Designing a nanobody against a Thermosipho DUF721 protein

The target is a DUF721 domain-containing protein from Thermosipho, possibly a single domain of it: MKKLGEVFKEVAIKNKLFRKLYVNTISKEEFSNMIGKPFNEYCEVTNFLNGTLFIECDDNIYVTELNFFKEKIREELNKKIGFKAINKVVIKHRR

The starting nanobody, numbered sequentially like the target rather than by an antibody scheme, is: QVQLQESGGGLVQAGGSLRLSCAASGSTDSISTMGWYRQAPGKEREQVAGIPGEVITYYADSVKGRFTISRDNDTVYLQMNSLKPEDTAVYYCAAKVFRHGRRVIKITYWGQGTQVTVSS

Predicted structure:
């Protein structure tokens, strides 16, 4: 019997709409956990579209700082997702 | 308001290893990112590695695969393996603090540095 998380992953691999929901849900939670303060208070995952994950921050200083880590963020999020869903991370100022 | 103390530098032969440590004291609750920079004689200071308060890490291309940054609360470490003469530099610990007033202000605190010398 497969674990529930494995079933969700299998569906996300095959279904584009469920993939968007699956990737967004996991990325929002896992980004906050992995990046820590103050980034998790002032930056958030806002969207996943066409392989691109969007992260928005309240200040350009946070955008600049997170840009140093965006490849590692992509790698770690894909590990939590369980397959290479995210091809690119874009970090931008919310305002 | 944050003080940083580096240790672990020294003289080592090419191919050897060193482990740097940096302990933060003072107002450490506000520290976000810690990291290591280096400055060779006649060159500009460059970032070597960085680690936010979580497990995410950054490495300069010149040290990837050879250096490993790690962090235990307010102490940051740099494990340096397969050292080369071009790694010779003063290594500085850095800690970043973000203050939220009308604007976000980034403040970087620096240690006094520790010499690493790699002989041929």
């Amino acid at each position: 019997m497969k674990k529930l998380g494995e079933v969700f992953k299998e569906v996300a691999i095959k279904n584009k709409l469920f993939r968007k929901l699956y990737v967004n849900t996991i990325s929002k939670e896992e980004f906050s956990n992995m990046i820590g303060k103050p980034f998790n208070e002032y930056c958030e995952v806002t969207n996943f579209l066409n392989g691109t994950l969007f992260i928005e921050c309240d200040d350009n200083i946070y955008v600049t700082e997170l840009n140093f880590f965006k490849e590692k963020i992509r790698e770690e999020l894909n590990k939590k997702i369980g397959f290479k869903a995210i091809n690119k991370v874009v970090i931008k100022h919310r305002r | 308001q944050v003080q940083l103390q580096e240790s672990g530098g020294g003289l080592v032969q090419a191919g050897g290893s060193l482990r740097l440590s940096c302990a933060a004291s003072g107002s450490t609750d506000s520290i976000s990112t810690m990291g290591w920079y280096r400055q060779a004689p006649g060159k500009e200071r460059e970032q070597v590695a960085g680690i936010p308060g979580e497990v995410i890490t950054y490495y300069a291309d010149s040290v990837k695969g050879r250096f490993t940054i790690s962090r235990d609360n307010d102490t940051v470490y740099l494990q340096m393996n397969s050292l080369k003469p071009e790694d010779t530099a003063v290594y500085y610990c850095a800690a970043k603090v973000f203050r939220h007033g009308r604007r976000v202000i980034k403040i970087t605190y620096w240690g006094q540095g520790t010499q690493v010398t790699v002989s041929s």

All structures and outcomes here are model predictions, and none has been checked by experiment.

The first candidate makes the change F98L in the nanobody's CDR3, and predicted binding is reduced. In the starting design, F98 rests against target P38, F39, I61, Y62 and E65, a largely nonpolar patch. With leucine, the model finds no reliable binding arrangement. Leucine is still hydrophobic, so the patch probably needs the size and flat face of the ring as well. The starting design remains the incumbent, the best design so far.

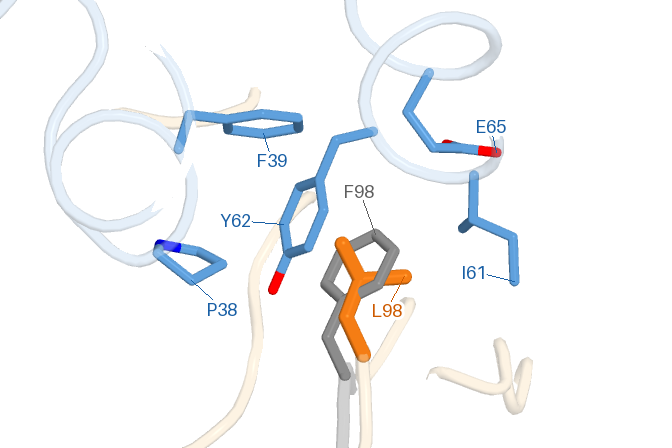
F98L beside target P38, F39, I61, Y62 and E65, with the old side chain in gray, the new one in orange and target residues in blue. In every panel, a dashed line is a polar contact in that particular model; only those that persist from model to model count as bonds in the text.

With S32G+G50V+T57L, predicted binding is essentially unchanged. In CDR1, S32 donates a hydrogen bond to the backbone of target K37, whereas glycine only grazes K37 and P38. In CDR2, V50 packs against target F69, which G50 hardly reaches, and position 57 stays peripheral. The lost bond and the new packing may cancel, or neither may matter much. The incumbent is kept.

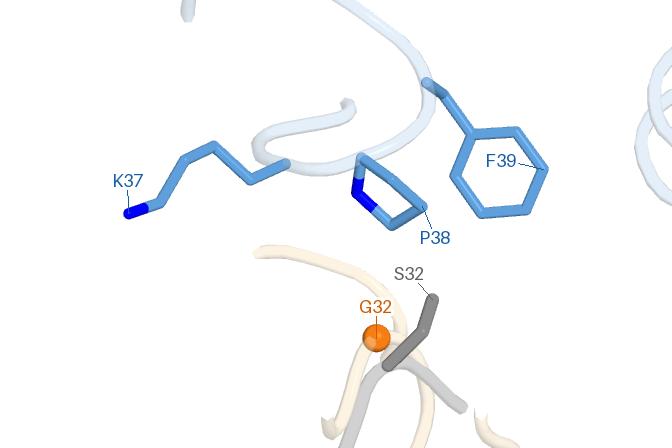
S32G near target K37, P38 and F39.

P52D+F98Y leaves predicted binding sharply reduced, and the model cannot place the nanobody with confidence. Aspartate puts a charge where CDR2's P52 lies against target F69, and tyrosine adds a hydroxyl to the ring at 98. Burying either polar group without a partner could be costly, but the pair does not tell us which is responsible. Neither is retained.

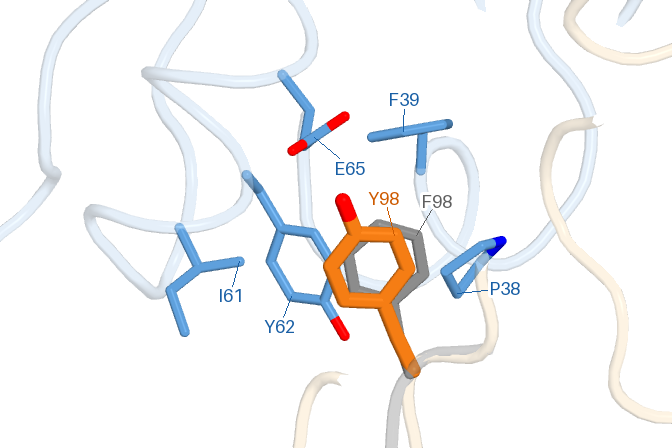
F98Y laid onto the earlier design's pose, with target P38, F39, I61, Y62 and E65.

Next comes V55I+F98K, for which predicted binding is greatly reduced. Again no trustworthy complex emerges. CDR2's V55 only brushes target M34, so the likelier cause is trading the well-packed ring at 98 for a flexible, charged chain. Target E65 is nearby, but any attraction to lysine does not rescue this pair, and it is dropped.

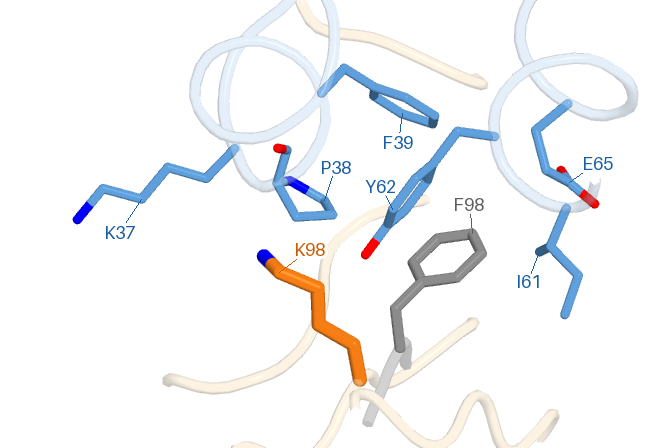
V55I+F98K at position 98, laid onto the earlier design's pose, with target P38, F39, I61, Y62 and E65.

Predicted binding is reduced by V104Y. This CDR3 valine packs against target D59, I61 and Y62, and with tyrosine the nanobody's placement becomes uncertain. A long, rigid aromatic side chain may not fit a site that suits a compact aliphatic one. The incumbent keeps its valine.

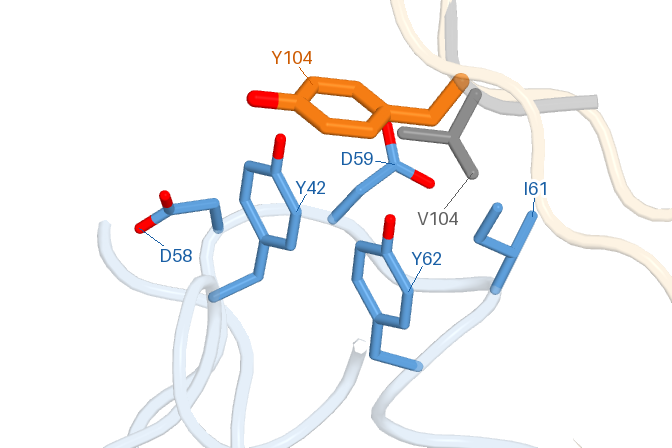
V104Y beside target D59, I61 and Y62.

The candidate T33M+I105W has reduced predicted binding. In CDR1, methionine packs against target F39 and F69, which T33 hardly reaches, and nanobody S32 gains contact with target P38. In CDR3, tryptophan skims target I61 just as I105 does. These contacts do not explain the loss, a reminder that more packing need not make a better design. Both changes are discarded.

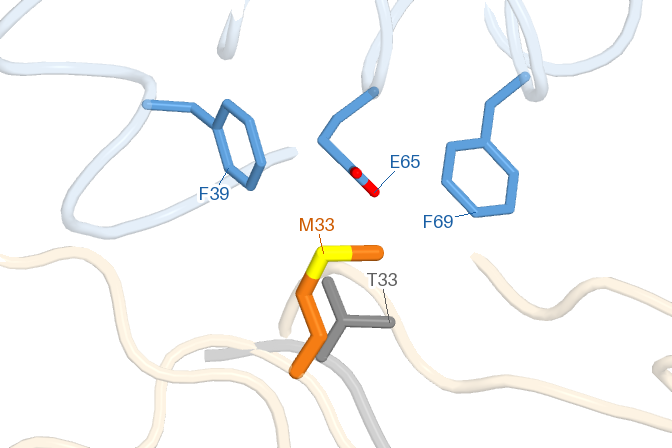
T33M with target F39, E65 and F69.

Under V55T+V104L, predicted binding is improved. Where V55 only brushes target M34, T55 forms a backbone-to-backbone hydrogen bond with it, as does its nanobody neighbor E54. Since these bonds use main-chain atoms, they suggest a small shift of CDR2. L104 keeps the valine's partners, target D59, I61 and Y62, and may fill that site better, while nanobody S32 now packs on target P38. The credit cannot be divided between the two changes, and both enter the new incumbent.

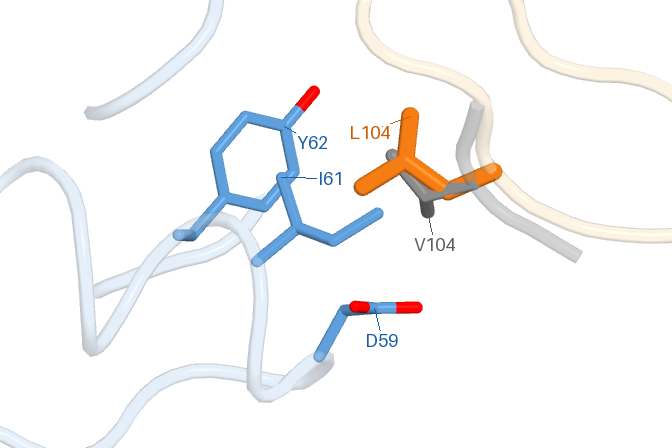
V104L against target D59, I61 and Y62.

H100R, made on this incumbent, gives reduced predicted binding. CDR3's H100 packs against target Y42 and Y62 and hydrogen-bonds to Y62. Arginine keeps only the packing on Y42, and framework residue Q47 of the nanobody loses its contact with target F68. In this setting, the compact histidine ring seems better placed to engage both tyrosines, and it stays.

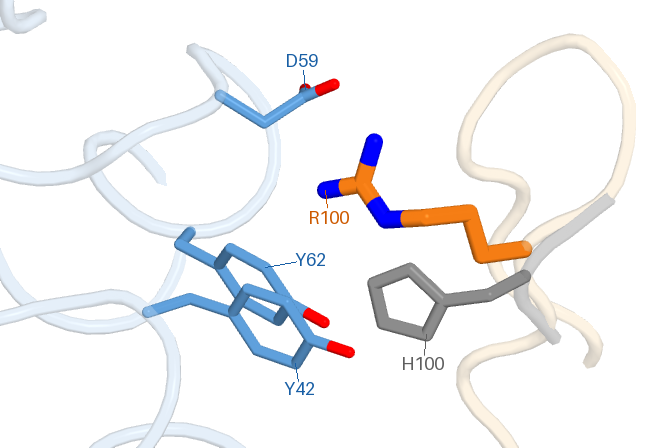
H100R near target Y42, D59 and Y62.

For F98W, predicted binding is strongly reduced. The contacts of F98 with target P38, F39, I61, Y62 and E65 give way to a complex the model cannot settle on. Tryptophan is aromatic but larger, and leucine has also fared poorly here, so the site appears to select for the shape of phenylalanine. F98 is retained.

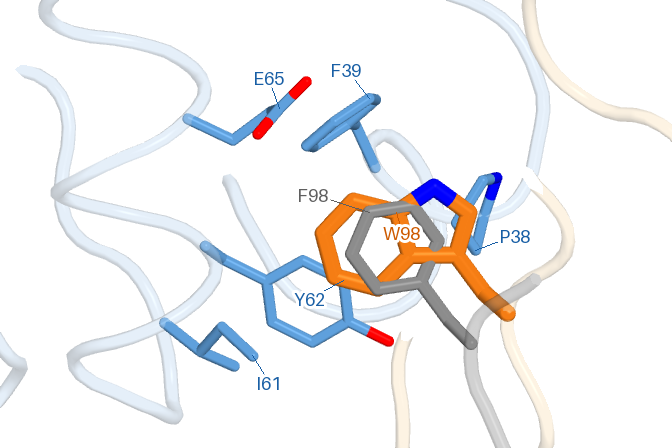
F98W among target P38, F39, I61, Y62 and E65.

The pair P52R+L104I also brings greatly reduced predicted binding, with no dependable arrangement of the two proteins. Arginine places a long, charged side chain where proline meets target F69. Isoleucine moves the branch point closer to the backbone at the site formed by target D59, I61 and Y62. Arginine is the more drastic substitution, though its effect is not isolated. The incumbent stands.

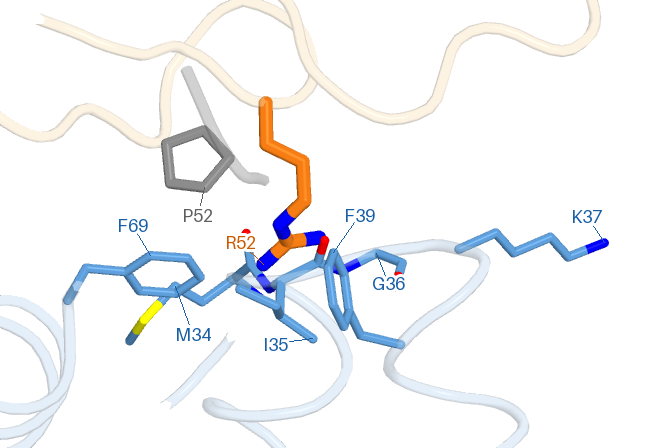
P52R laid onto the earlier design's pose, with target M34, I35, F39 and F69.

With S32A+T55V+H100R, predicted binding is reduced. A32 packs on target P38 as serine does. V55 touches target E76 and nanobody I56 gains packing on target I35 and E76, but the backbone bonds from positions 54 and 55 to target M34 disappear, as does the contact of nanobody Q47 with target F68. R100 has no lasting contact with the target. Losing the histidine's interactions is a plausible contributor, given the result for H100R alone. The candidate is set aside.

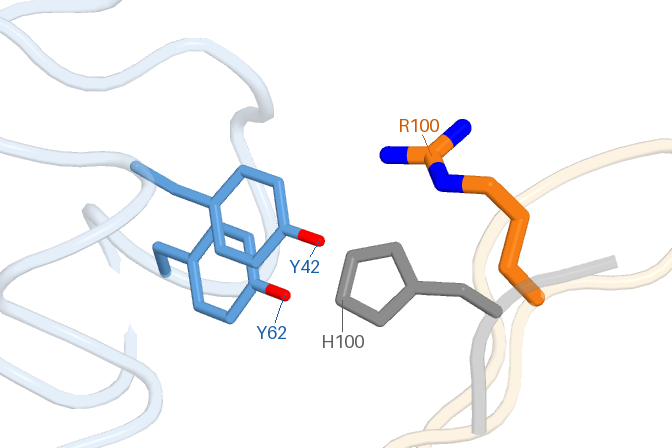
H100R with target Y42 and Y62.

Y58W+K96V results in reduced predicted binding. In CDR2, tryptophan packs on target F68 and F69 just as Y58 does. The clearer difference is in CDR3, where K96 lies against target E65 and forms a salt bridge with it, while the short, uncharged valine makes no stable contact. That lost charge pair is the likely cause, although the tryptophan may contribute. Neither change is adopted.

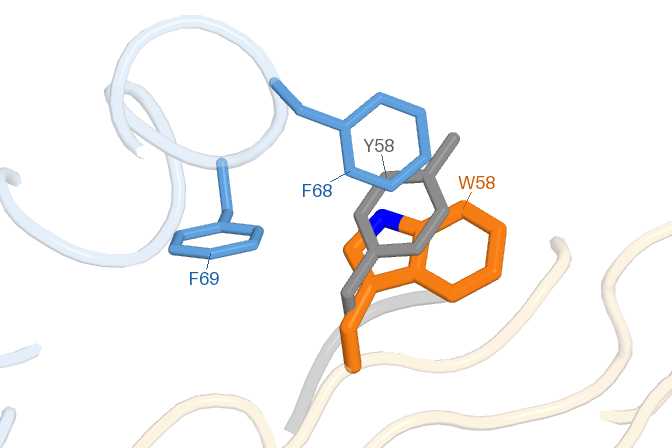
Y58W against target F68 and F69.

Predicted binding is reduced for S32Q+T55S. Glutamine still packs on target P38, and serine preserves the backbone hydrogen bond to target M34, so the contacts offer no explanation. The incumbent keeps S32 and T55.

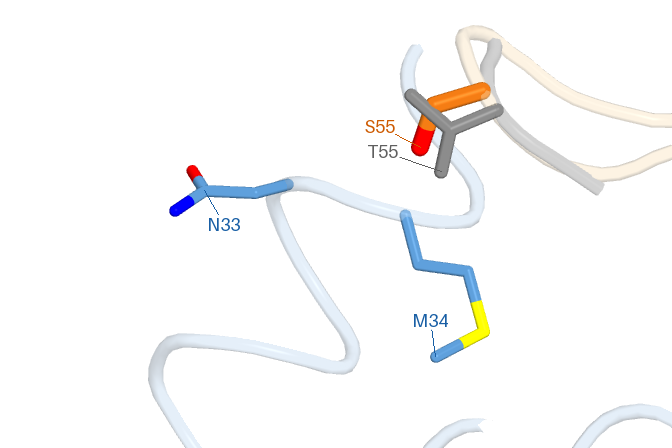
T55S beside target N33 and M34.

The single change P52A gives greatly improved predicted binding. Alanine packs on target F69 as proline does, and the differences appear around it. Nanobody T33 now packs on target F39 and F69, and nanobody I56 gains target I35. Meanwhile, the backbone bonds from nanobody E54 and T55 to target M34 are lost, along with the contact of nanobody Q47 with target F68. Removing the proline ring may free space or relax CDR2, letting the loops settle onto the hydrophobic surface, and this seems to outweigh the lost bonds. The candidate becomes the incumbent.

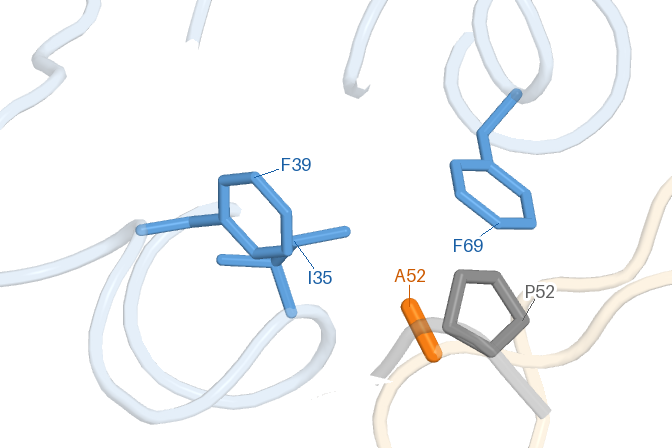
P52A with target I35, F39 and F69.

On that background, S32A+Y58F+H100R yields improved predicted binding. A32 packs on target F39 as well as P38, and F58 holds target F68 and F69 without the tyrosine hydroxyl. Nanobody T33 gains a hydrogen bond to target E65, while nanobody K106 loses its packing on E65 but keeps a salt bridge. R100 only grazes target Y42 and Y62, giving up the histidine's packing and hydrogen bond.

S32A and H100R appeared together in an earlier candidate that fared worse, but here they accompany F58, T55 and A52. The less polar side chains at 32 and 58 may compensate for the arginine, or P52A may have altered what position 100 contributes. No single change can be credited, and all three are carried forward.

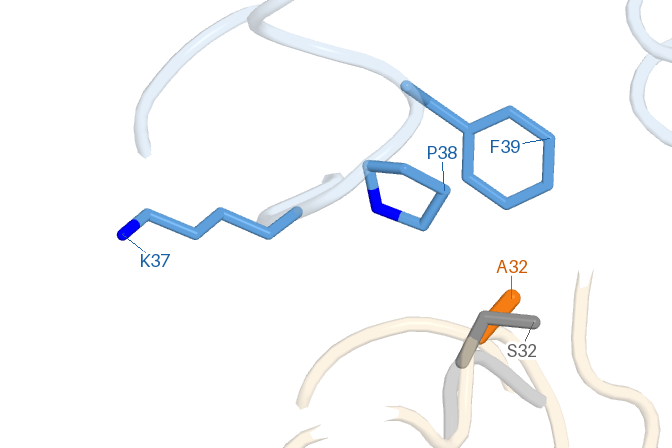
S32A near target K37, P38 and F39.

E54Q+I105M leaves predicted binding about unchanged. Before and after, position 54 in CDR2 only skims target M34, and position 105 in CDR3 only skims target I61. Both lie at the edge of the interface, which probably explains why removing a charge and reshaping a hydrophobic side chain have so little effect. The incumbent is kept.

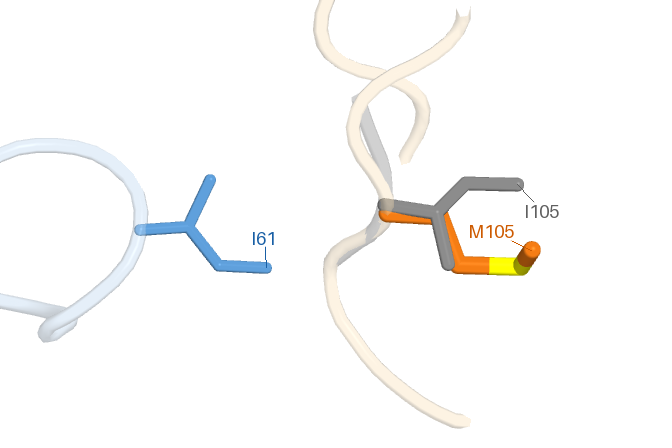
I105M beside target I61.

The best design overall carries S32A+P52A+V55T+Y58F+H100R+V104L. Its predicted binding is greatly improved over the start, and its interface is modelled with confidence.

Its sequence is: QVQLQESGGGLVQAGGSLRLSCAASGSTDSIATMGWYRQAPGKEREQVAGIAGETITFYADSVKGRFTISRDNDTVYLQMNSLKPEDTAVYYCAAKVFRRGRRLIKITYWGQGTQVTVSS

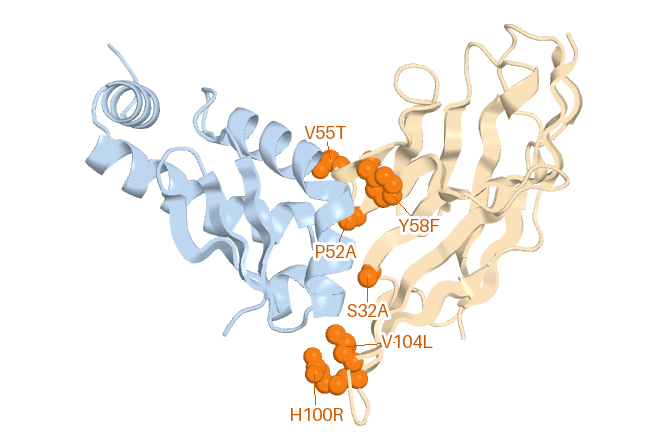
The whole final complex, with the target in pale blue, the nanobody in pale orange and the side chains that differ from the start as orange spheres.

For this target, the predictions favor closely fitted nonpolar side chains on its helical surface, supported by positive charges near target E65. In CDR3, they favor phenylalanine at 98 against target P38, F39, I61, Y62 and E65, a medium aliphatic residue such as leucine at 104 against target D59, I61 and Y62, and lysines at 96 and 106 to pair with E65. Histidine is preferred at 100 in the only direct comparison, so the final arginine should not be read as a requirement.

In CDR2, the clearest predicted gain comes from a small alanine at 52 against target F69. Beside it, nanobody I56 covers target M34, I35, F69, K72 and E76, though it was never varied, and an aromatic ring at 58 meets target F68 and F69. In CDR1, the best design uses a small residue at 32 against target P38 and F39, and a threonine at 33 that both packs and hydrogen-bonds.

The predictions argue against replacing nanobody F98 or putting tyrosine at 104. Less firmly, because those changes came in pairs, they also disfavor a charge at 52 and the loss of K96.